Substitutions in an antibody Fv against UPF0235 protein EAL2_c07290

The target is UPF0235 protein EAL2_c07290 from Eubacteriales, or possibly one domain of it: MDFMEKYIAELESSGRVSLKIKVTPKMSKTEFKKELSDGTLKLNIKSAPEKGKGNKEIMGYLAALFSVSESCITILTGETSPQKTVIIRKN

The starting binder is an antibody Fv: VH: QVQLVQSGAEVKKPGASVKVSCKGSGYIFTFYYIHWVRQAPGQRLEWIGEIDPADGKTKYNQKFKGRVTLTVDISASTAYMELSSLRSEDTAVYYCARSRRFKMFDIWGQGTLVTVSS VL: DVVMTQSPLSLPVTPGEPASISCRSSQSLLDSDGNQFFNWYLQKPGQSPQLLIYGASWEFSGVPDRFSGSGSGTDFTLKISRVEAEDVGVYYCMQGLHSPLTFGQGTKVEIK

Backbone model:
């Protein structure tokens, strides 16, 4: 997970971070797999591609990974799309 | 790449003190708490305390209050645990570990054996 | 102090079979935002503990898919769907919400 350290550091240093995410549903576990050359983070999730279930899982995962409340996390674009932009702010 | 490297094993007599170091590398040291955890032979893991390297603020397990001091040297990216008035029951492997706010210990040091014997 | 109680304390297993470890906390580990301050660690023989599960159910990076965590509040379970020889060691639960932070007794998993 070395590629995620810079995003955690950005949140700590500036109080916010933006993540470009490509979601793959119905996987065996929830995890970031890699960062693509354009900065897109490949994220596997367990949920089937049903509206709302995947987003709740993503919010919970990011909250735990970044040590913030879910209220700090906003899906800015792509709420119904596998390609999402997510903003995390420190309270 | 991200790692915590601890100082080597120590042998001490009862009543002495020991100071164990824990050097972090591959990450921004001040963004993570450093915790200290010990494990006596055949026993469970026991939390000693934590320090926030950003401001030096500490929390201690009351079991050790008065005998343990946690410090950091930010410029060396190194945390220290000093345990005084050593007894035989302090014989254990001492680990450092890092966390963020939710106390997820994702990186551990290799452990430092401290043996207290007369 | 919050008491973390694991069951069983010794778990001999046959490779390829499932295994299950439970952990009970004497106090709820949910905060006001619904975050669960509960983790599972594995300590293999001669090694430092390594994180397996955080937030009760999130599998840490690099942890094999056969490991899963579940539970909420006070009752938690770690499951291994098919035990492999490399899974031997002592499994510890930990709570991170209440000071002091506390661990369970450990569950020694070994091949029978």
């Amino acid at each position: 997970m070395d590629f995620m350290e810079k995003y955690i550091a950005e949140l700590e240093s500036s109080g916010r971070v933006s993540l470009k995410i490509k979601v793959t549903p119905k996987m065996s576990k929830t995890e970031f797999k890699k960062e693509l050359s354009d900065g897109t983070l490949k994220l596997n999730i367990k949920s089937a591609p049903e509206k709302g279930k995947g987003n709740k899982e993503i919010m919970g995962y990011l909250a735990a990974l970044f040590s913030v409340s879910e209220s700090c996390i906003t899906i800015l674009t792509g709420e119904t799309s596998p390609q999402k932009t997510v903003i995390i702010r420190k309270n | 790449q991200v790692q915590l490297v601890q100082s080597g094993a120590e042998v001490k007599k009862p009543g002495a003190s020991v100071k164990v170091s824990c050097k972090g590398s591959g990450y921004i040291f001040t963004f993570y708490y450093i915790h200290w955890v010990r494990q006596a032979p055949g026993q469970r893991l026991e939390w000693i305390g934590e320090i926030d390297p950003a401001d030096g603020k500490t929390k201690y397990n009351q079991k050790f209050k008065g005998r343990v001091t946690l410090t950091v040297d930010i410029s060396a990216s190194t945390a220290y645990m000093e345990l005084s008035s050593l007894r035989s029951e302090d014989t254990a492997v001492y680990y450092c570990a890092r966390s963020r706010r939710f106390k997820m210990f994702d990186i551990w040091g290799q452990g430092t054996l401290v043996t207290v014997s007369s | 102090d919050v008491v973390m109680t694991q069951s069983p304390l010794s778990l001999p297993v046959t490779p390829g079979e499932p295994a299950s470890i439970s952990c009970r906390s004497s106090q709820s580990l949910l905060d006001s935002d619904g975050n669960q301050f509960f983790n599972w660690y594995l300590q293999k023989p001669g090694q430092s503990p390594q994180l397996l599960i955080y937030g009760a159910s999130w599998e840490f990076s690099g942890v094999p898919d056969r490991f899963s965590g579940s539970g909420s509040g006070t009752d938690f379970t770690l499951k291994i769907s098919r035990v492999e020889a490399e899974d031997v060691g002592v499994y510890y639960c930990m709570q991170g919400l209440h000071s002091p932070l506390t661990f369970g007794q450990g569950t020694k998993v070994e091949i029978k």

The site takes in two helical stretches of the target, Glu5 to Ser13 and Glu57 to Phe66, along with loop residues such as Ser28 to Thr30, Lys46 and Ser67 to Ser69. Binder residues are marked HC (heavy chain) or LC (light chain) and numbered sequentially along each chain; unmarked residues are the target's. All structures and binding effects here come from computation, and none is measured in a laboratory.

1. Is HC Phe102Ser a gain or a loss for binding? Seemingly neither; the prediction is a wash, and the starting design remains the running best. In CDR-H3, the phenylalanine rests against Ala64, Ser67 and Val68, and its backbone hydrogen-bonds to Ser67. Serine offers only a hydrogen bond to Ser67, so the ring appears dispensable, although a new salt bridge from LC Asp65 to Lys29 may compensate.

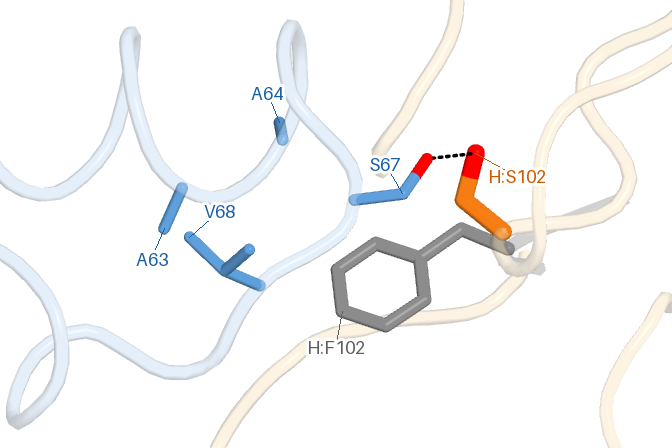
HC Phe102Ser, with the old side chain in gray, the new one in orange, and target Ala64, Ser67 and Val68 in blue. Dashes in these pictures mark polar contacts in a single prediction; only those that persist from model to model count as bonds in the text.

2. Does HC Phe102Ile with LC Ser57Pro reduce the binder's hold on the target? No, the predicted hold becomes firmer, and both substitutions are carried forward. Isoleucine retains the contacts with Ala64 and Ser67, while proline, like serine, only grazes Lys46. LC Asn35 gains a hydrogen bond to the Val68 backbone, while LC Asp33 loses one to Ser69 and LC Trp58 leaves Ala64. Neither substitution can be credited alone.

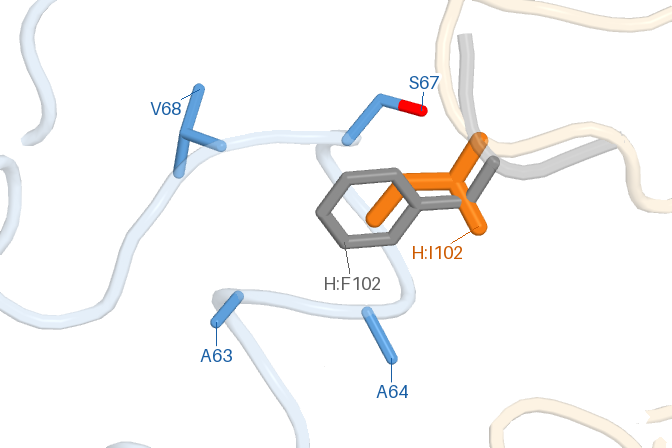
HC Phe102Ile beside target Ala64, Ser67 and Val68.

3. True or false: HC Arg101Gly with HC Ile102Asn makes a weaker binder. True, it is predicted to be far weaker, with no reliable bound structure. In the running best, both residues hydrogen-bond to Ser67, the arginine through side chain and backbone alike. Glycine may leave the loop too flexible, but this pair cannot separate the two effects.

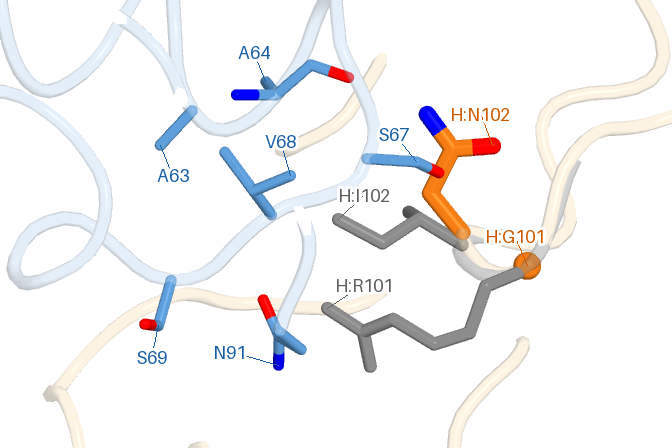
HC Arg101Gly and HC Ile102Asn, laid onto the earlier pose near target Ala64, Ser67 and Asn91.

4. Is the interaction likely to be reinforced by HC Phe31Tyr? No, it is predicted to stay about as it is, and phenylalanine is kept. This CDR-H1 ring lies against Ala9, Glu12 and Ser13. Tyrosine still covers the first two, and its hydroxyl adds no hydrogen bond to the target.

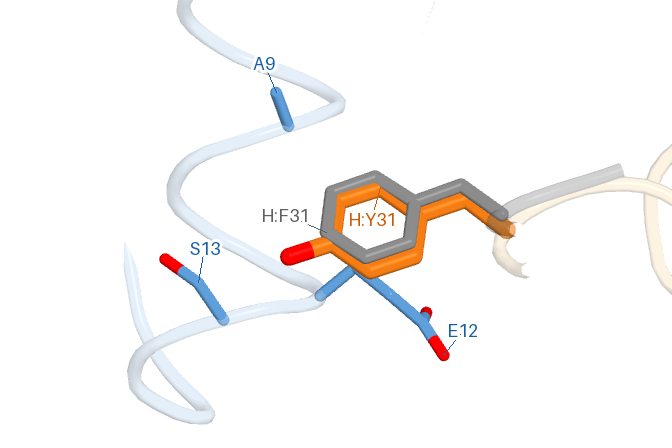
HC Phe31Tyr beside target Ala9, Glu12 and Ser13.

5. Does HC Arg100Ala with LC Asp33His give a better, worse or equivalent binder? A far worse one in the prediction, which cannot place it confidently. The arginine lies against Ile8, forms a salt bridge with Glu12 and hydrogen-bonds to the Phe66 backbone. Alanine lacks the reach and charge for this, a plausible cause, though disturbing LC Asp33 against Ser69 may contribute.

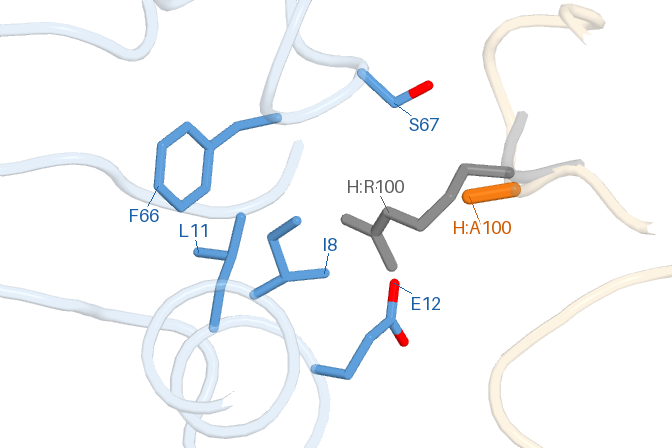
HC Arg100Ala, laid onto the earlier pose near target Ile8, Glu12 and Phe66.

6. Does the design with HC Ile102Asn and HC Lys103Pro bind more tightly or more loosely than the running best? More tightly, as modelled, so both are kept. Asparagine maintains the Ser67 contacts but leaves Ala64, and HC Val2 no longer touches Glu5. Neither lysine nor proline steadily meets the target, so contacts do not explain the gain; proline may stiffen the loop. The acceptance of asparagine here points to glycine as the likelier problem in design 3.

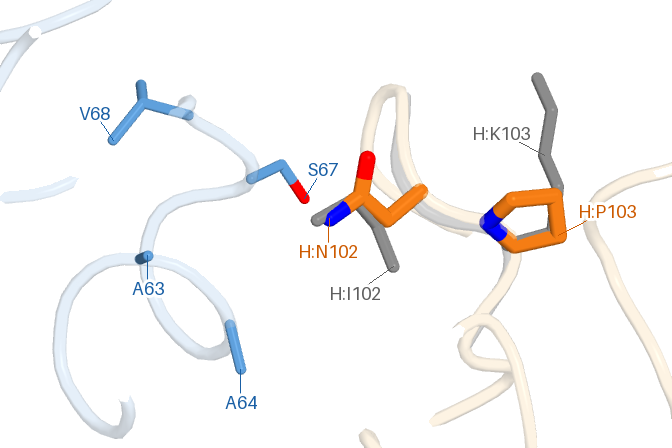
HC Ile102Asn and HC Lys103Pro with target Ala64, Ser67 and Val68.

7. Would you call HC Arg98Tyr a gain or a loss for binding? A large predicted loss, leaving no dependable model of the complex. Arginine at the base of CDR-H3 forms a salt bridge with Glu5, which neutral tyrosine cannot reproduce. As the only substitution, it suggests that this charge pair is an anchor.

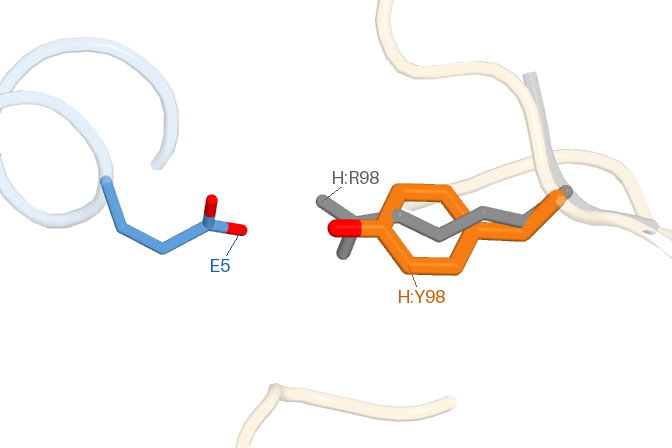
HC Arg98Tyr, laid onto the earlier pose near target Glu5.

8. Does HC Arg101His with LC Glu59Tyr reduce the hold on the target? Yes, the computed hold is greatly reduced, and the binder's placement becomes uncertain. In the running best, the arginine merely sits near the like-charged Lys90, whereas the glutamate touches Lys29 and forms a salt bridge with Lys46. Losing an acid between two lysines seems costly, though either substitution could be responsible.

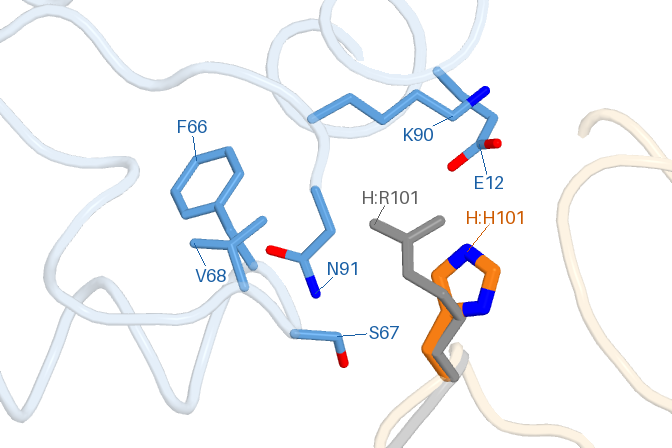
HC Arg101His, laid onto the earlier pose near target Glu12, Ser67 and Lys90.

9. True or false: HC Asn102Gly with LC Phe60Pro weakens binding. True, predicted binding is much weaker. Glycine loses the backbone hydrogen bond to Ser67 and scarcely reaches that residue. Proline, like phenylalanine, only brushes Lys29, but neighboring LC Glu59 switches its salt bridge from Lys46 to Lys29. Both substitutions alter backbone freedom, so either may distort its loop.

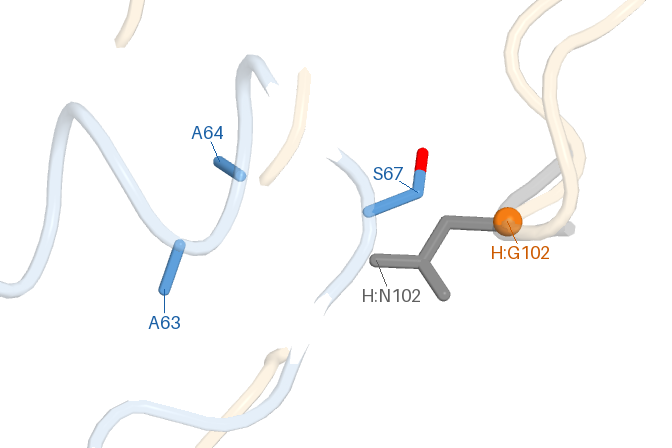
HC Asn102Gly beside target Ala63, Ala64 and Ser67.

10. Is LC Asp33His with LC Trp58Val likely to reinforce the interaction? No, it is predicted to undermine it severely, and no convincing bound arrangement emerges. The CDR-L2 tryptophan spreads across Thr30, Glu57, Gly60 and Tyr61, a surface that valine is probably too small to cover. However, the histidine replacing the aspartate at Ser69 also appears in design 5 and may share the blame.

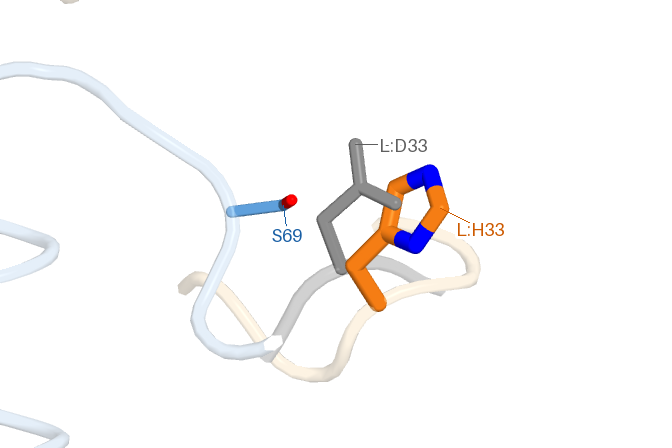
LC Asp33His, laid onto the earlier pose near target Ser69.

11. How does LC Asp31Ser rate: better binder, worse binder or equivalent? Better, by prediction, and it joins the running best. Neither side chain has a steady target contact, but nearby LC Asn35 now touches Ala63 and hydrogen-bonds to the Ala64 backbone. The benefit looks indirect: removing a charge may let CDR-L1 settle more favorably.

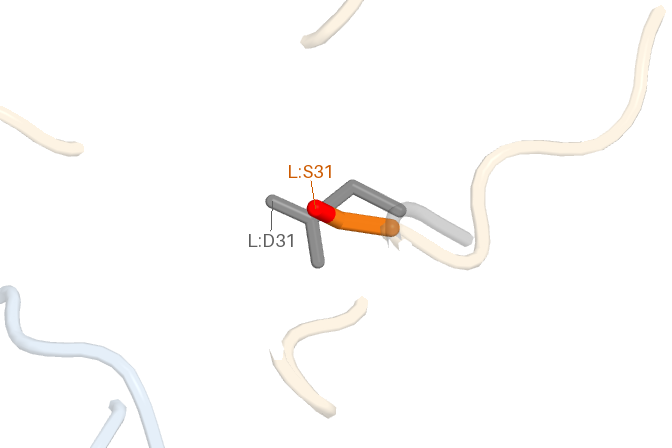
LC Asp31Ser, with no target residue close enough to be drawn.

12. With HC Asn102Leu and LC Asn35Lys, does the binder hold more tightly or more loosely than the running best? Far more loosely in the prediction, which yields no trustworthy complex. HC Asn102 engages Ser67, while LC Asn35 hydrogen-bonds to the backbones of Ala64 and Val68. Since HC position 102 accepts other hydrophobic residues, the likelier trouble is a long, charged lysine replacing a compact amide.

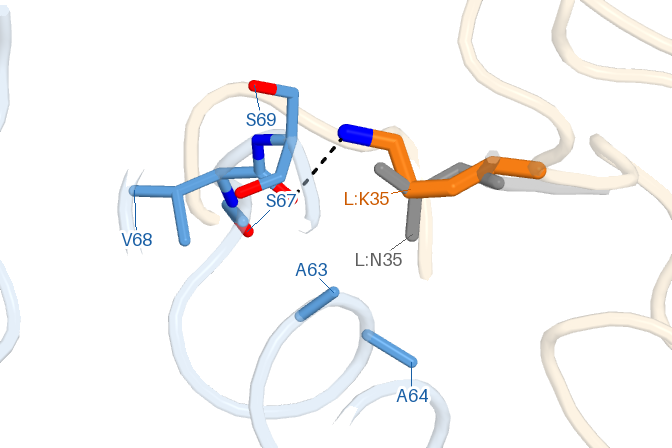
LC Asn35Lys with target Ala63, Ala64 and Val68.

13. On the present running best, is HC Phe31Tyr a gain or a loss? Seemingly neither; computed binding is about the same, and phenylalanine stays. As in design 4, tyrosine keeps Ala9 and Glu12 and gives up Ser13, suggesting that either ring suits this helix.

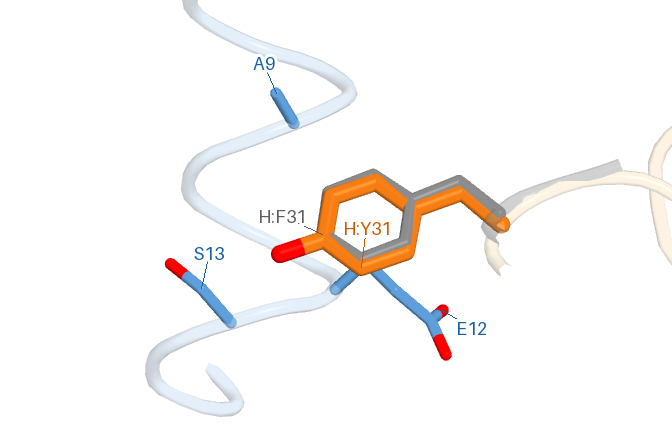
HC Phe31Tyr alongside target Ala9, Glu12 and Ser13.

14. Does HC Met104Asp with LC Trp58Leu loosen the binder's hold? Yes, the predicted hold drops sharply, with no reliable docking arrangement. Leucine is hydrophobic but lacks the broad ring that spans Thr30, Glu57, Gly60 and Tyr61. Methionine only skims Ala64, yet a charge in its place could unsettle CDR-H3, so the cause remains open.

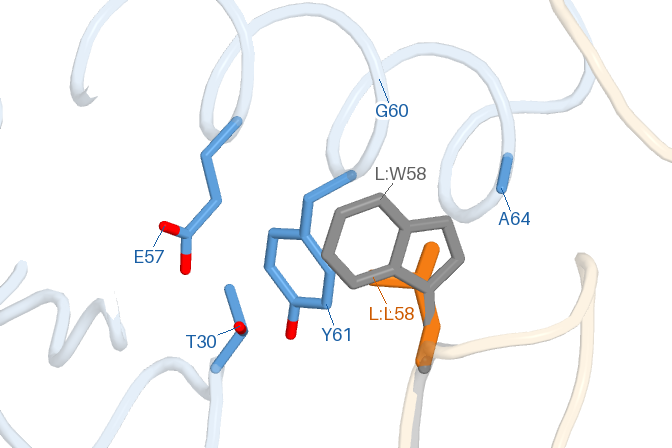
LC Trp58Leu, laid onto the earlier pose near target Thr30, Glu57, Gly60 and Tyr61.

15. True or false: LC Trp58Arg with LC Glu59His makes a weaker binder. True, it is expected to be far weaker, and its position on the target is unresolved. The pair removes both the ring lying over Gly60 and Tyr61 and the acid paired with Lys46. Added positive charge may also be unwelcome near the target's lysines.

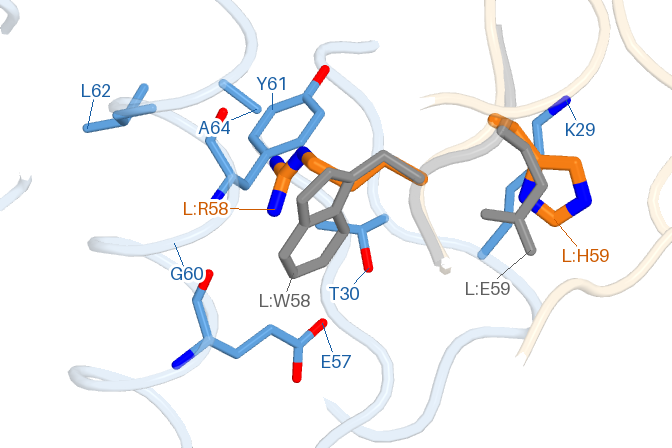
LC Trp58Arg and LC Glu59His, laid onto the earlier pose near target Lys29, Thr30, Glu57 and Tyr61.

16. Is the interaction likely to be reinforced by LC Asn35Tyr with LC Ser61Tyr? No, the modelled interaction is badly undermined. LC Tyr35 rests on Ala64 but loses both of asparagine's hydrogen bonds to the target backbone, and LC Asp33 loses its backbone bond with Glu70. LC Tyr61 keeps the Met1 contact and adds a hydrogen bond there, and LC Trp58 regains Ala64, but the CDR-L1 losses apparently outweigh these additions.

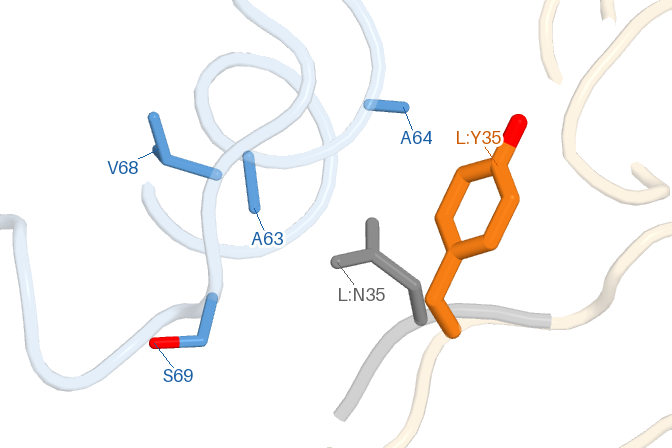
LC Asn35Tyr beside target Ala63, Ala64 and Val68.

17. Is the HC Arg101Gln design a better, worse or equivalent binder? Worse, as computed, so arginine stays. Arginine has only glancing contact with Ser67 and Asn91, and glutamine with Glu12, Ser67 and Lys90. These faint contacts do not explain the decline.

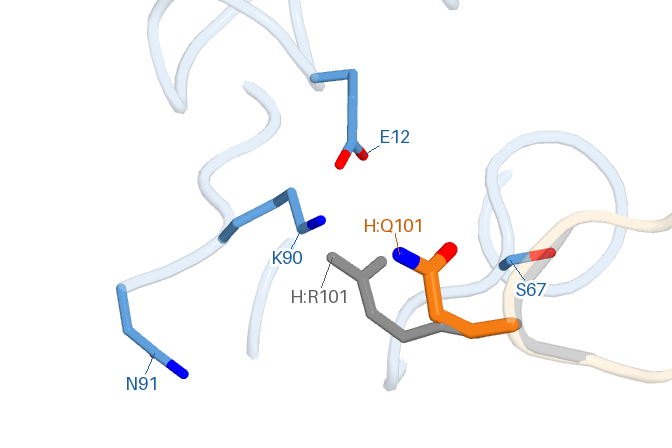
HC Arg101Gln with target Glu12, Ser67, Lys90 and Asn91.

18. Does the LC Tyr54Lys design bind more tightly or more loosely than the running best? Much more loosely, according to a prediction that finds no settled complex. This framework tyrosine presses against Ala64. A flexible, charged lysine is probably a poor partner for that small nonpolar side chain, particularly with Lys29 and Lys46 nearby.

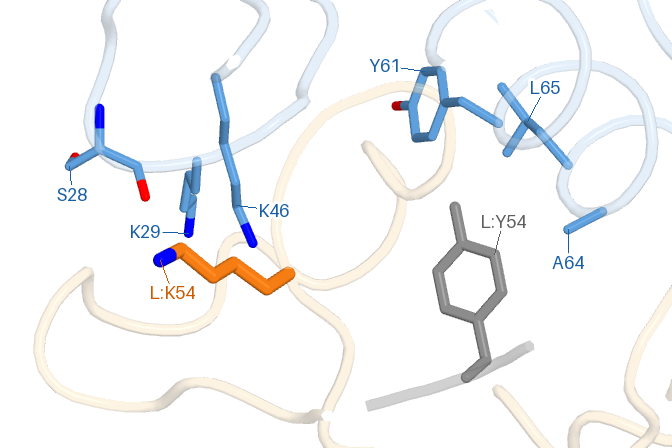
LC Tyr54Lys, laid onto the earlier pose near target Lys29, Lys46 and Ala64.

The best overall is design 11, which is predicted to bind far better than the start and differs from it by HC Phe102Asn, HC Lys103Pro, LC Asp31Ser and LC Ser57Pro.

Its sequence is: VH: QVQLVQSGAEVKKPGASVKVSCKGSGYIFTFYYIHWVRQAPGQRLEWIGEIDPADGKTKYNQKFKGRVTLTVDISASTAYMELSSLRSEDTAVYYCARSRRNPMFDIWGQGTLVTVSS VL: DVVMTQSPLSLPVTPGEPASISCRSSQSLLSSDGNQFFNWYLQKPGQSPQLLIYGAPWEFSGVPDRFSGSGSGTDFTLKISRVEAEDVGVYYCMQGLHSPLTFGQGTKVEIK

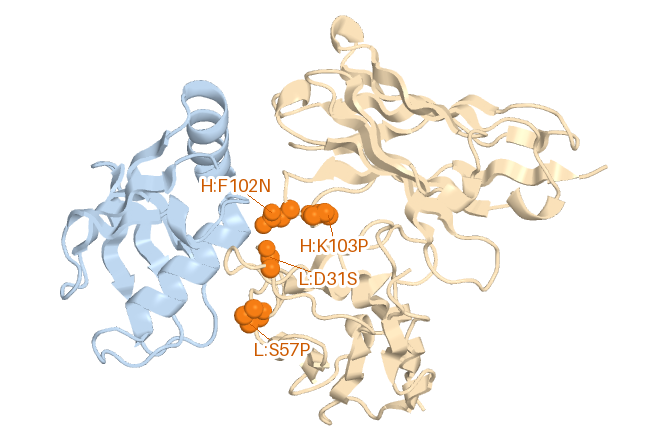
The whole final complex, with the target in pale blue, the binder in pale orange and side chains that differ from the start as orange spheres.

Against this target, the predictions favor matched charges: arginines at HC 98 and HC 100 for Glu5 and Glu12, and acids at LC 59 and LC 65 for Lys46 and Lys29. They favor aromatic rings on the helices, with LC Trp58 over Gly60 and Tyr61, LC Tyr54 on Ala64, and phenylalanine or tyrosine at HC 31. Around the Ser67 loop they favor hydrogen bonds, from the compact amide of LC Asn35 and the backbone of HC position 102, which accepts several side chains. Of these contact residues, only HC Arg98 and LC Tyr54 show a predicted loss when replaced alone; support for the rest comes from paired substitutions or contacts.

Beyond the main contacts, the predictions favor arginine at HC 101, serine at LC 31 and, less certainly, prolines at HC 103 and LC 57. They argue against removing the paired charges, shrinking LC Trp58, putting lysine at LC 54 or a larger residue at LC 35, and introducing glycine at HC 101 or HC 102 or proline at LC 60.